How do you grip a site made mostly of loops, whose chief handholds are one tyrosine ring, a few small or aliphatic side chains and some scattered polar groups? That is the problem this ChrR-like cupin domain-containing protein poses to a 112-residue nanobody. The structures and binding effects described here, however believable, are computed rather than measured.

Target sequence: MPTTDNDTTIDFNFGRDIPVPEDFEFEPYQLGIREGVDICVLFSENVGDKTGADLAFLKYQPGAYVPGHVHIGYETVLVLQGQYIENGVEYRPGSFIVRAPGTCHSMASQEGCLILASRYKPVQQLPN

Starting binder: EVQLVESGGGLVQAGGSLRLSCVASGIDISTNVLAWYRQPPGNERDWVATIRDEKLYYADSVKGRFTVSRDNAKNTLYLQMNSLEPEDTATYYCWDDTNEIWGQGTLVTVSS

Backbone model:
Amino acid sequence: MPTTDNDTTIDFNFGRDIPVPEDFEFEPYQLGIREGVDICVLFSENVGDKTGADLAFLKYQPGAYVPGHVHIGYETVLVLQGQYIENGVEYRPGSFIVRAPGTCHSMASQEGCLILASRYKPVQQLPN
Amino acid sequence: EVQLVESGGGLVQAGGSLRLSCVASGIDISTNVLAWYRQPPGNERDWVATIRDEKLYYADSVKGRFTVSRDNAKNTLYLQMNSLEPEDTATYYCWDDTNEIWGQGTLVTVSS
């Protein structure tokens, strides 16, 4: 698996949408102005407006758009259902995207999608 | 060579206005997803505004005060900034989301 200096995209090519259990609880995503995006948080270390490490499912309605942020750590996206658009590129179920620190990626969908998204904190190195 | 070059920054008193320009060369930006970001001193680069498929999107902090637009004949993205506040002080960057290209930035300083 390519790892460290560039974005990585791996296509597992599921060939179909992956069903979501009905007992997942989604709420409207309240970060900024994100109409048409629902979230199911698995864990979050966010503090106020500052982003920490997190893991969540994100459900995009048709036409949803989320502006990019410059990442301070790695982020990942796995596409589970529908059409995910990142920086204008379309991805299908089974696409797995690793975003390197210092990159900026928007997220959108024209047809709607479900993704699993994670953010990681950078590892702090200690002086010798 | 592909470049985005911002201009129009400067020093302005609170309540004033500025218009930033981002001129693209080496690419045609007429159908691209384009955005403005800003980086306040000592802080991370924050999203300001986007133009995507003729729709306009704004951060809450600038809604009603800032307007993003594009002039395809000039291959230029604009940010009209009105009712400026000291908290708007930042280096402003244009971003071509489609090609993943940053401009070099233009400094805006809003004095109280």
């Amino acid at each position: 698996m390519p790892t460290t200096d560039n974005d990585t995209t791996i296509d597992f090519n599921f060939g179909r949408d992956i069903p979501v259990p009905e007992d997942f609880e989604f709420e409207p995503y309240q970060l900024g102005i994100r109409e048409g995006v629902d979230i199911c948080v698995l864990f979050s270390e966010n503090v106020g407006d500052k982003t920490g490490a997190d893991l969540a499912f994100l459900k995009y309605q048709p036409g949803a758009y989320v502006p990019g942020h410059v990442h301070i750590g790695y982020e990942t996206v796995l596409v589970l259902q529908g059409q995910y658009i990142e920086n204008g590129v379309e991805y299908r179920p089974g696409s797995f995207i690793v975003r390197a620190p210092g990159t900026c990626h928007s997220m959108a969908s024209q047809e709607g999608c479900l993704i699993l998204a994670s953010r990681y904190k950078p590892v702090q190195q200690l002086p010798n | 060579e592909v470049q985005l070059v911002e201009s129009g920054g400067g020093l302005v008193q609170a309540g004033g206005s500025l218009r930033l320009s981002c001129v693209a060369s080496g690419i045609d930006i007429s159908t691209n997803v384009l955005a403005w970001y800003r980086q306040p001193p000592g802080n991370e680069r924050d999203w300001v505004a986007t133009i995507r498929d003729e729709k306009l999107y704004y951060a809450d902090s600038v809604k009603g005060r800032f307007t993003v637009s594009r002039d395809n004949a000039k291959n230029t993205l604009y940010l009209q900034m009105n009712s400026l506040e000291p908290e708007d002080t930042a280096t402003y960057y244009c971003w071509d989301d489609t090609n993943e290209i940053w401009g070099q930035g233009t400094l805006v300083t809003v004095s109280s």

Numbering runs sequentially along each chain and follows no antibody scheme. In the starting model, the binder's CDR2 residues Thr50, Arg52 and Tyr57 gather around target Tyr65, which sits on a strand. In CDR3, Trp95 meets target Cys104, while Asp97 and Glu100 hydrogen-bond to target Ser106 and Asn87, respectively. Framework residues Tyr37, Trp47 and Trp102 cover target Pro67, Gly68 and Cys104. Each step edits the best design so far, called the template, and is judged against it.

Would ordering Val33Thr give me a better binder than I have now?

Prediction: No, a far worse one. Val33, in CDR1, only grazes target Tyr65, yet with threonine the binder cannot be placed reliably. The edit swaps a methyl for a hydroxyl, so this spot may need to stay nonpolar, although so light a contact hardly explains the loss.

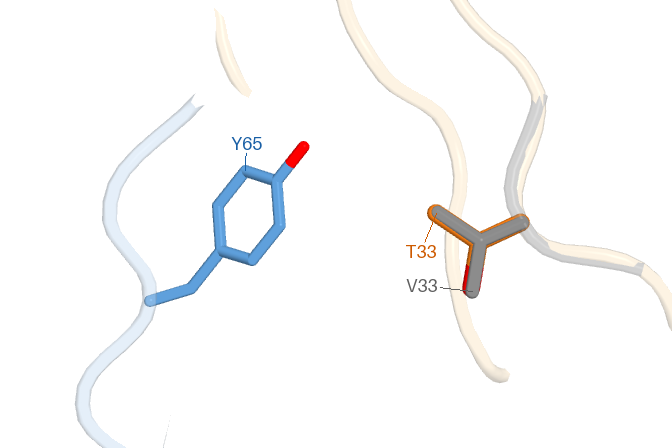
Val33Thr overlaid on the template's pose, with the old side chain gray, the new one orange and target Tyr65 blue. In every panel, a dashed line is a polar contact in that particular model; some don't hold up in repeat predictions, and the text doesn't count them.

Does the Asp53Glu variant lose affinity for the target?

Prediction: No, it is expected to gain affinity. Asp53, in CDR2, brushes target Gln110, whereas the longer glutamate keeps the charge but finds no lasting partner. The contacts do not explain the gain. Glu53 joins the template.

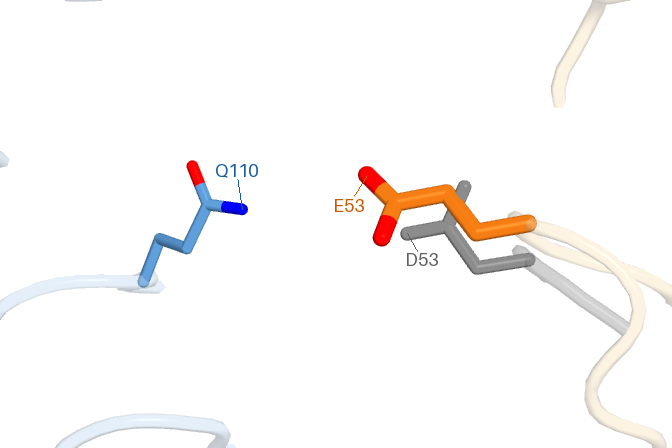
Asp53Glu, with target Gln110.

How do Val33Ser and Arg52Tyr together change binding?

Prediction: They erode it severely. Arg52 lies against target Tyr65, with Val33 at the ring's margin, and the variant has no dependable docking position. A rigid tyrosine may fit less well than flexible arginine, or a hydroxyl at 33 may again be unwelcome.

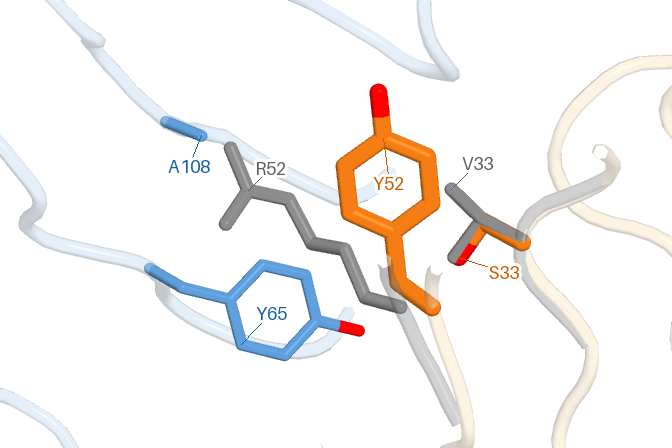
Val33Ser and Arg52Tyr on the template's pose, with target Tyr65 and Ala108.

So if I introduce Asp97Ser and Glu100Tyr, does binding go down?

Prediction: Yes, it drops sharply. Both CDR3 acids rest against target Asn87 and supply a hydrogen bond apiece, and without them no convincing complex emerges. Serine may be too short to reach target Ser106. Any relief from removing Glu100's charge near target Asp7 apparently fails to compensate.

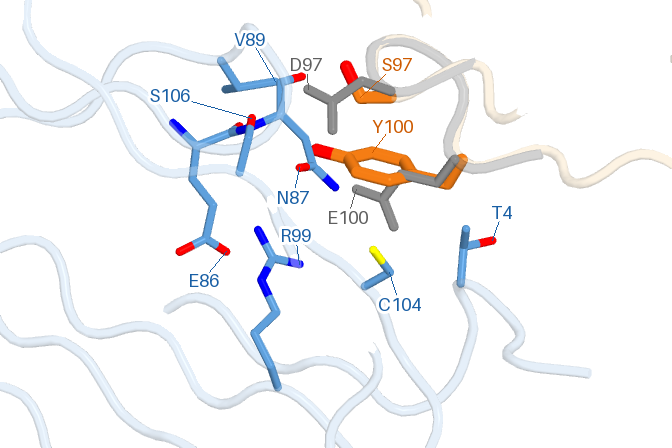
Asp97Ser and Glu100Tyr on the template's pose, with target residues including Asn87, Cys104 and Ser106.

If Thr50Arg and Tyr57His were made, would you call the result a stronger or weaker binder?

Prediction: Much weaker. Both original residues press against target Tyr65, and Thr50 also hydrogen-bonds to it. The variant's placement is uncertain. Arginine might crowd the ring while the smaller histidine covers less of it, but this step cannot separate the two.

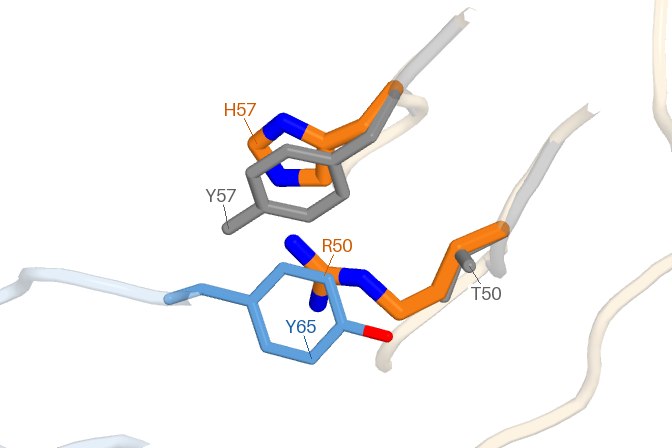
Thr50Arg and Tyr57His on the template's pose, with target Tyr65.

How would binding shift if the binder took on Arg52Leu?

Prediction: It would likely weaken greatly. This edit alone leaves the model unsure where the binder sits. Arginine offers target Tyr65 a long chain ending in a flat, charged group, a good match for an aromatic ring that branched leucine probably cannot imitate.

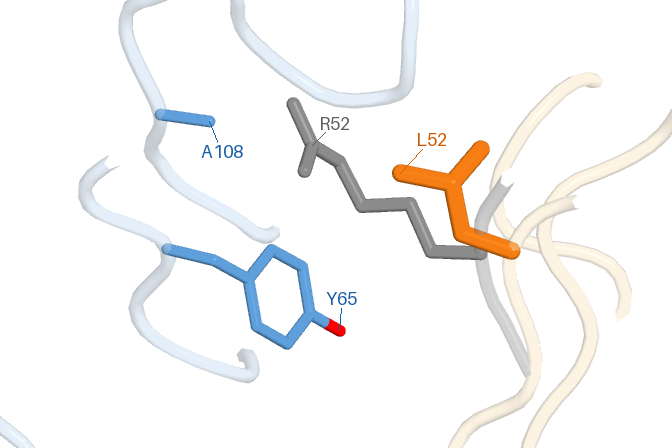
Arg52Leu on the template's pose, with target Tyr65 and Ala108.

Would ordering Thr50Trp with Arg52Ser give me a better binder?

Prediction: No, a much poorer one. Two neighbors of target Tyr65 change at once, and no trustworthy arrangement remains. Tryptophan may be too bulky for threonine's place, while serine lacks arginine's reach. Adding volume at one position need not repay its removal at another.

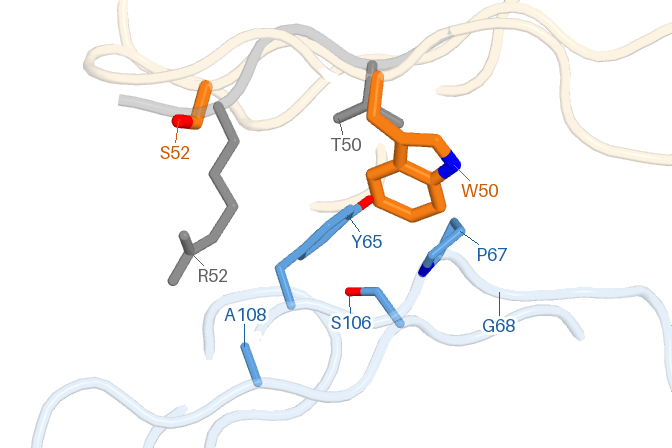
Thr50Trp and Arg52Ser on the template's pose, with target residues including Tyr65, Pro67 and Gly68.

Does the Thr98Asn variant lose affinity?

Prediction: Yes, on this template much of the computed affinity is lost. Thr98, in CDR3, only skims target Asn87, yet the variant has no well-defined binding position. That faint contact does not account for the result.

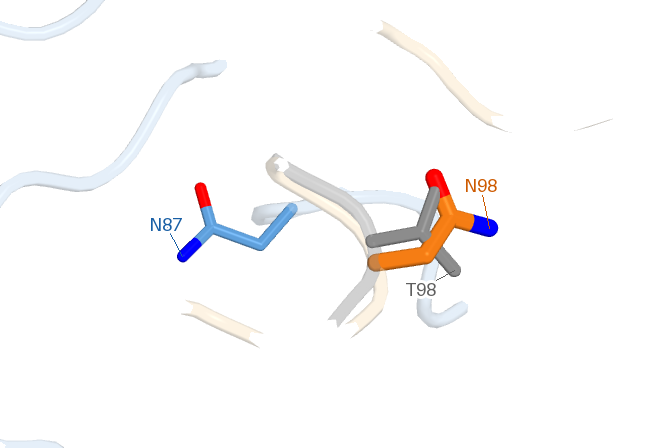
Thr98Asn on the template's pose, with target Asn87.

Briefly, what do Thr98His and Asn99His do to binding?

Prediction: They erode it badly. Thr98 has just its glancing contact with target Asn87, and Asn99 has no regular partner. With two histidines the binder cannot be docked with confidence. The rings might alter the shape of CDR3, but the contacts give no clear cause.

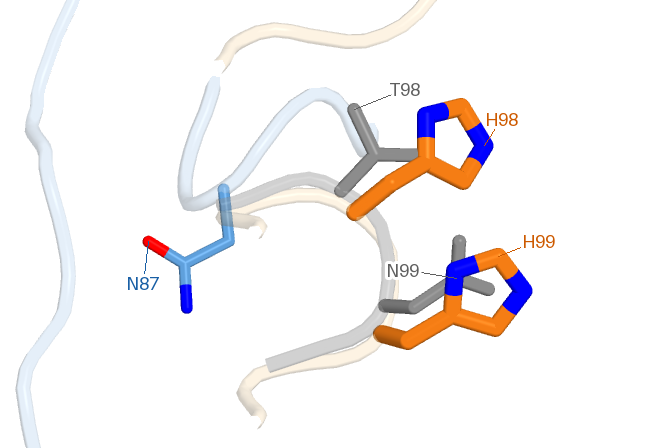
Thr98His and Asn99His on the template's pose, with target Asn87.

So if I introduce Tyr57Phe, does binding go down?

Prediction: Yes, it falls steeply. Tyr57 leans on target Tyr65, and although phenylalanine keeps the ring, the modelled complex becomes unreliable. Only a hydroxyl is removed, which suggests that it matters even though it shows no hydrogen bond to the target.

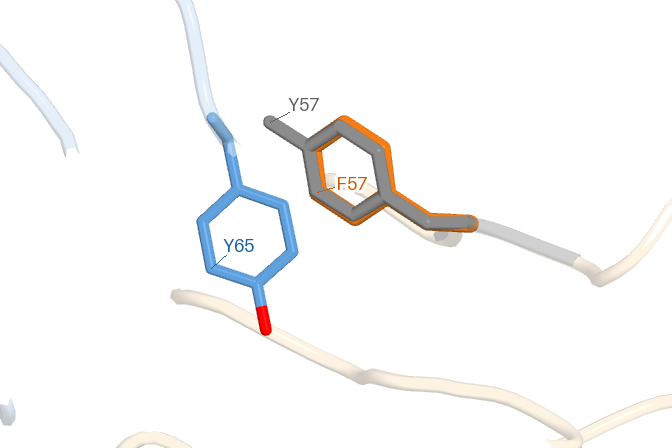
Tyr57Phe on the template's pose, with target Tyr65.

If Asp97Ala and Glu100Asn were made, would the binder be stronger or weaker?

Prediction: Far weaker. The original pair engages target Asn87 and Ser106, while the new pair yields no credible placement. Alanine's methyl cannot accept a hydrogen bond from Ser106, a plausible cost, though the edit at 100 may contribute.

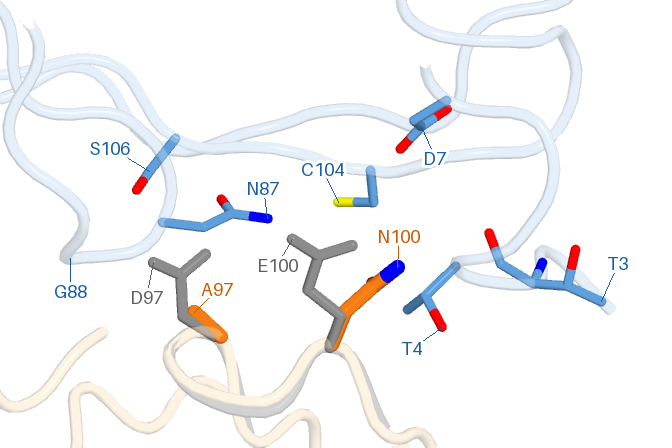
Asp97Ala and Glu100Asn on the template's pose, with target residues including Asp7, Asn87 and Ser106.

How would binding shift if the binder took on Asp97Glu and Glu100Thr?

Prediction: It would probably strengthen. Glu97 keeps aspartate's contact with target Asn87 and its hydrogen bond to Ser106. One carbon longer, it also hydrogen-bonds to target Tyr65, while binder Thr50 loses its own bond to that residue. Thr100 gives up the hydrogen bond to Asn87 and now only grazes it, but removes a negative charge near target Asp7. Extra reach and reduced repulsion could both help, and both edits enter the template.

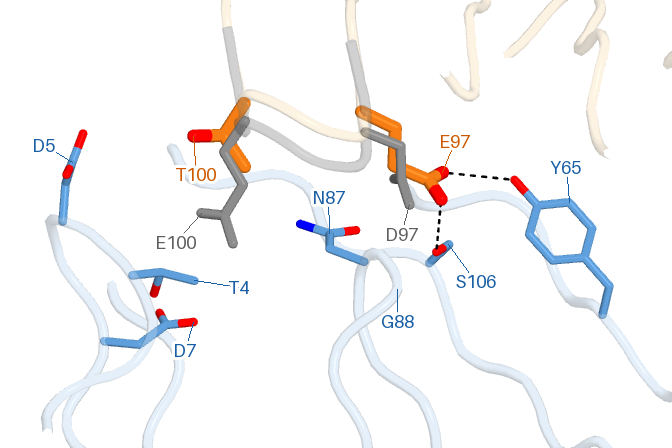
Asp97Glu and Glu100Thr, with target residues including Asp7, Tyr65, Asn87 and Ser106.

Would ordering Arg52Tyr with Ala59Lys improve on what I have now?

Prediction: No, it gives a far worse binder. Arg52 lies along target Tyr65, and Ala59, in CDR2, lightly meets target Ile33. The variant has no clear placement. Losing arginine is a likely cause, though lysine's charge beside a nonpolar isoleucine may also hurt.

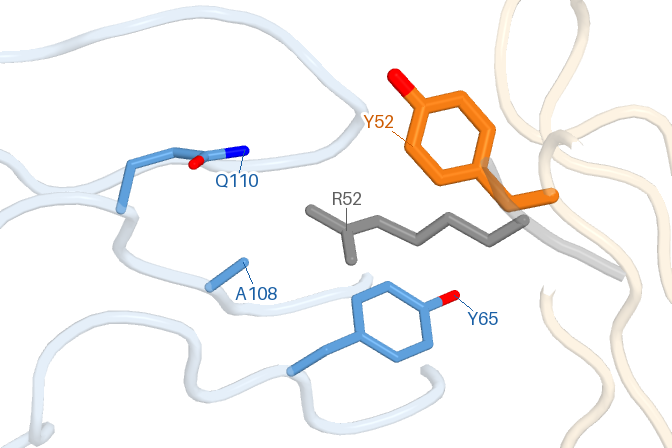
Arg52Tyr on the template's pose, with target Tyr65, Ala108 and Gln110.

Does the variant with Thr50Tyr and Trp95Leu lose affinity?

Prediction: Yes, a large loss is expected. Thr50 still rests against target Tyr65, and Trp95 against target Cys104, but after the edits the model settles on no reliable complex. Tyrosine may overfill the first spot, and leucine may cover the second less well than a broad indole.

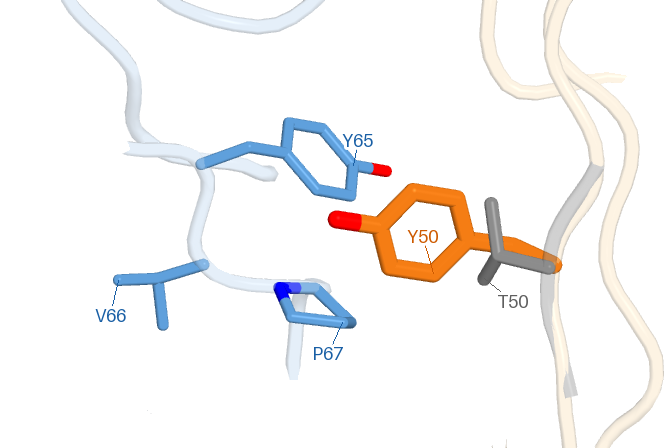
Thr50Tyr on the template's pose, with target Tyr65, Val66 and Pro67.

In short, how do Leu34Met and Thr98Asn change binding?

Prediction: They boost it. Neither position 34, in CDR1, nor position 98 holds a persistent target contact before or after, so any explanation is probably indirect. Thr98Asn alone fares badly on the earlier template, but here it has both Met34 and new neighbors at 97 and 100, so methionine cannot take sole credit. Both edits are carried forward.

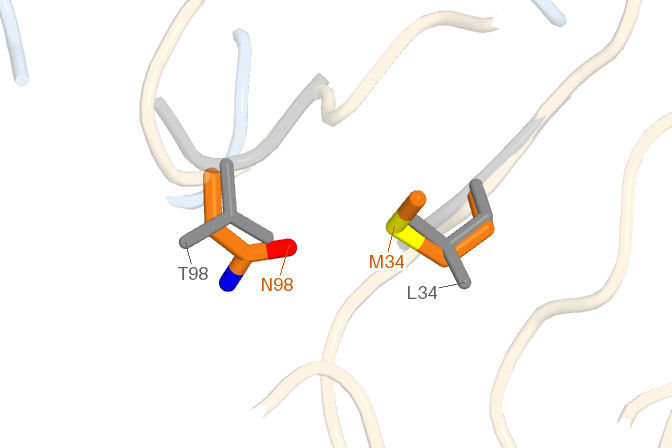
Leu34Met and Thr98Asn, with no target residue near enough to draw.

So if I introduce Arg52Leu on this template, does binding go down?

Prediction: Yes, it drops a long way. The binder shifts, and Leu52 meets target Gln110 instead of Tyr65. Binder Val33 gains contact with target Gly88, Trp47 reaches target Tyr65, and Thr50 regains its hydrogen bond there. However, framework Tyr37 loses its packing against target Gly68 and Cys104, and framework Glu44 leaves target Ile72. The new contacts seem a poor trade.

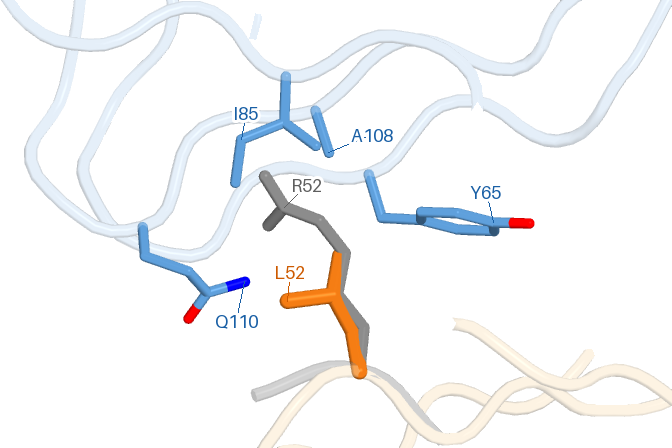
Arg52Leu, with the old binder laid onto the new pose, beside target Tyr65, Ile85, Ala108 and Gln110.

If Lys55Thr were made, would you call the result stronger or weaker?

Prediction: Neither, it is comparable to before. This CDR2 position makes no sustained target contact as lysine or threonine, which may be why its length and charge matter little. The template keeps Lys55.

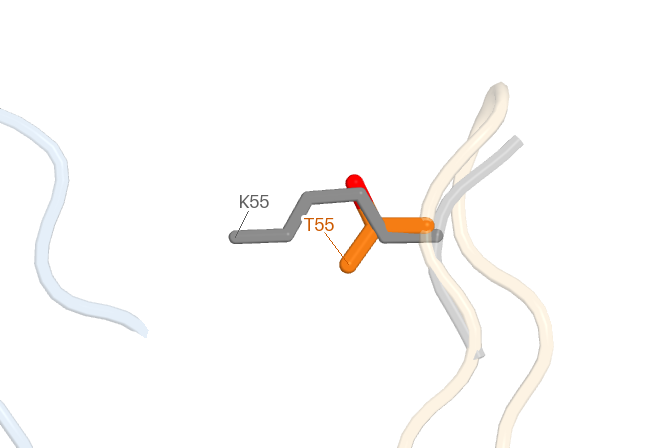
Lys55Thr, with no target residue near enough to draw.

How would binding shift with Arg52Leu and Lys55Thr together?

Prediction: It would likely weaken a great deal. In a shifted pose, residue 52 trades target Tyr65 for Ile85, and Thr55 hydrogen-bonds to target Gln110. Binder Trp47 and Thr50 make the same gains at Tyr65 as with Arg52Leu alone, and Tyr37 and Glu44 suffer the same losses. The single edits point to leucine as the cause.

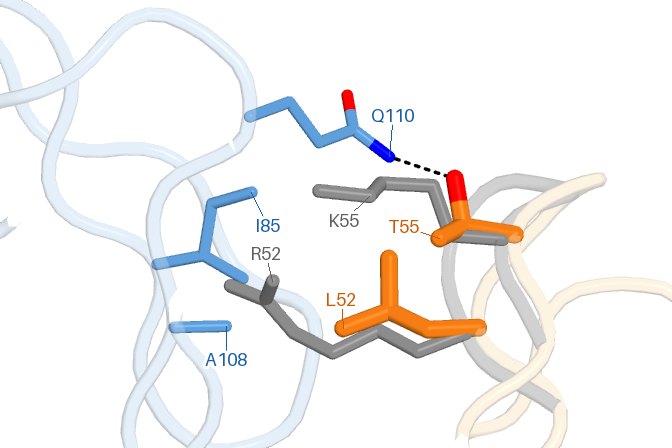
Arg52Leu and Lys55Thr, with the old binder laid onto the new pose, beside target Ile85, Ala108 and Gln110.

Would ordering Arg52His with Glu97Asp give me a better binder?

Prediction: No, a much worse one. The binder docks differently, with His52 against target Ile72 instead of Tyr65. Asp97 merely brushes target His69, where Glu97 engages Tyr65, Asn87 and Ser106. Since earlier templates accommodate Asp97, losing arginine is the likelier cause, though shortening both partners of Tyr65 may compound the damage.

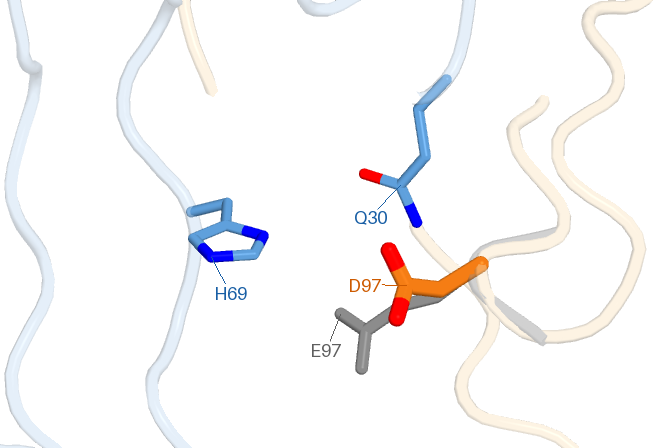
Glu97Asp, with the old binder laid onto the new pose, beside target Gln30 and His69.

The best design overall carries Leu34Met, Asp53Glu, Asp97Glu, Thr98Asn and Glu100Thr. It is predicted to bind far better than the starting design, and its interface is modelled with moderate confidence.

Final binder: EVQLVESGGGLVQAGGSLRLSCVASGIDISTNVMAWYRQPPGNERDWVATIREEKLYYADSVKGRFTVSRDNAKNTLYLQMNSLEPEDTATYYCWDENNTIWGQGTLVTVSS

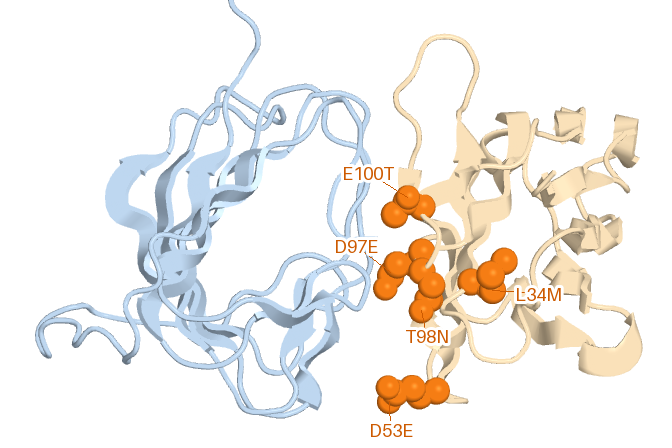
The final complex, with the target pale blue, the binder pale orange and the side chains that differ from the start as orange spheres.

What does this target want from a binder? The predictions favor surrounding target Tyr65 with a compact threonine at binder position 50, arginine at 52 and tyrosine, hydroxyl included, at 57. They favor glutamate at 97, long enough to bridge target Tyr65 and Ser106, paired with a small, neutral threonine at 100. The binder's aromatic Tyr37, Trp47, Trp95 and Trp102 cover the target's loops at Ile33, Pro67, Gly68, Val70 and Cys104, with Tyr37 hydrogen-bonding to the Gly68 backbone. Binder Glu44 and Arg45 extend the footprint over target Ile72 and Val70, although no step tests alternatives in the framework.

The predictions argue against replacing Arg52, which goes badly in every variant tried, and against a polar residue at 33. They also disfavor bulk at 50, loss of the acid at 97 and a smaller side chain at 95, though that evidence comes from paired edits. Finally, they favor Glu53 and the combination of Met34 with Asn98, none of which holds a lasting target contact, so positions beside the interface deserve testing afresh as the template changes.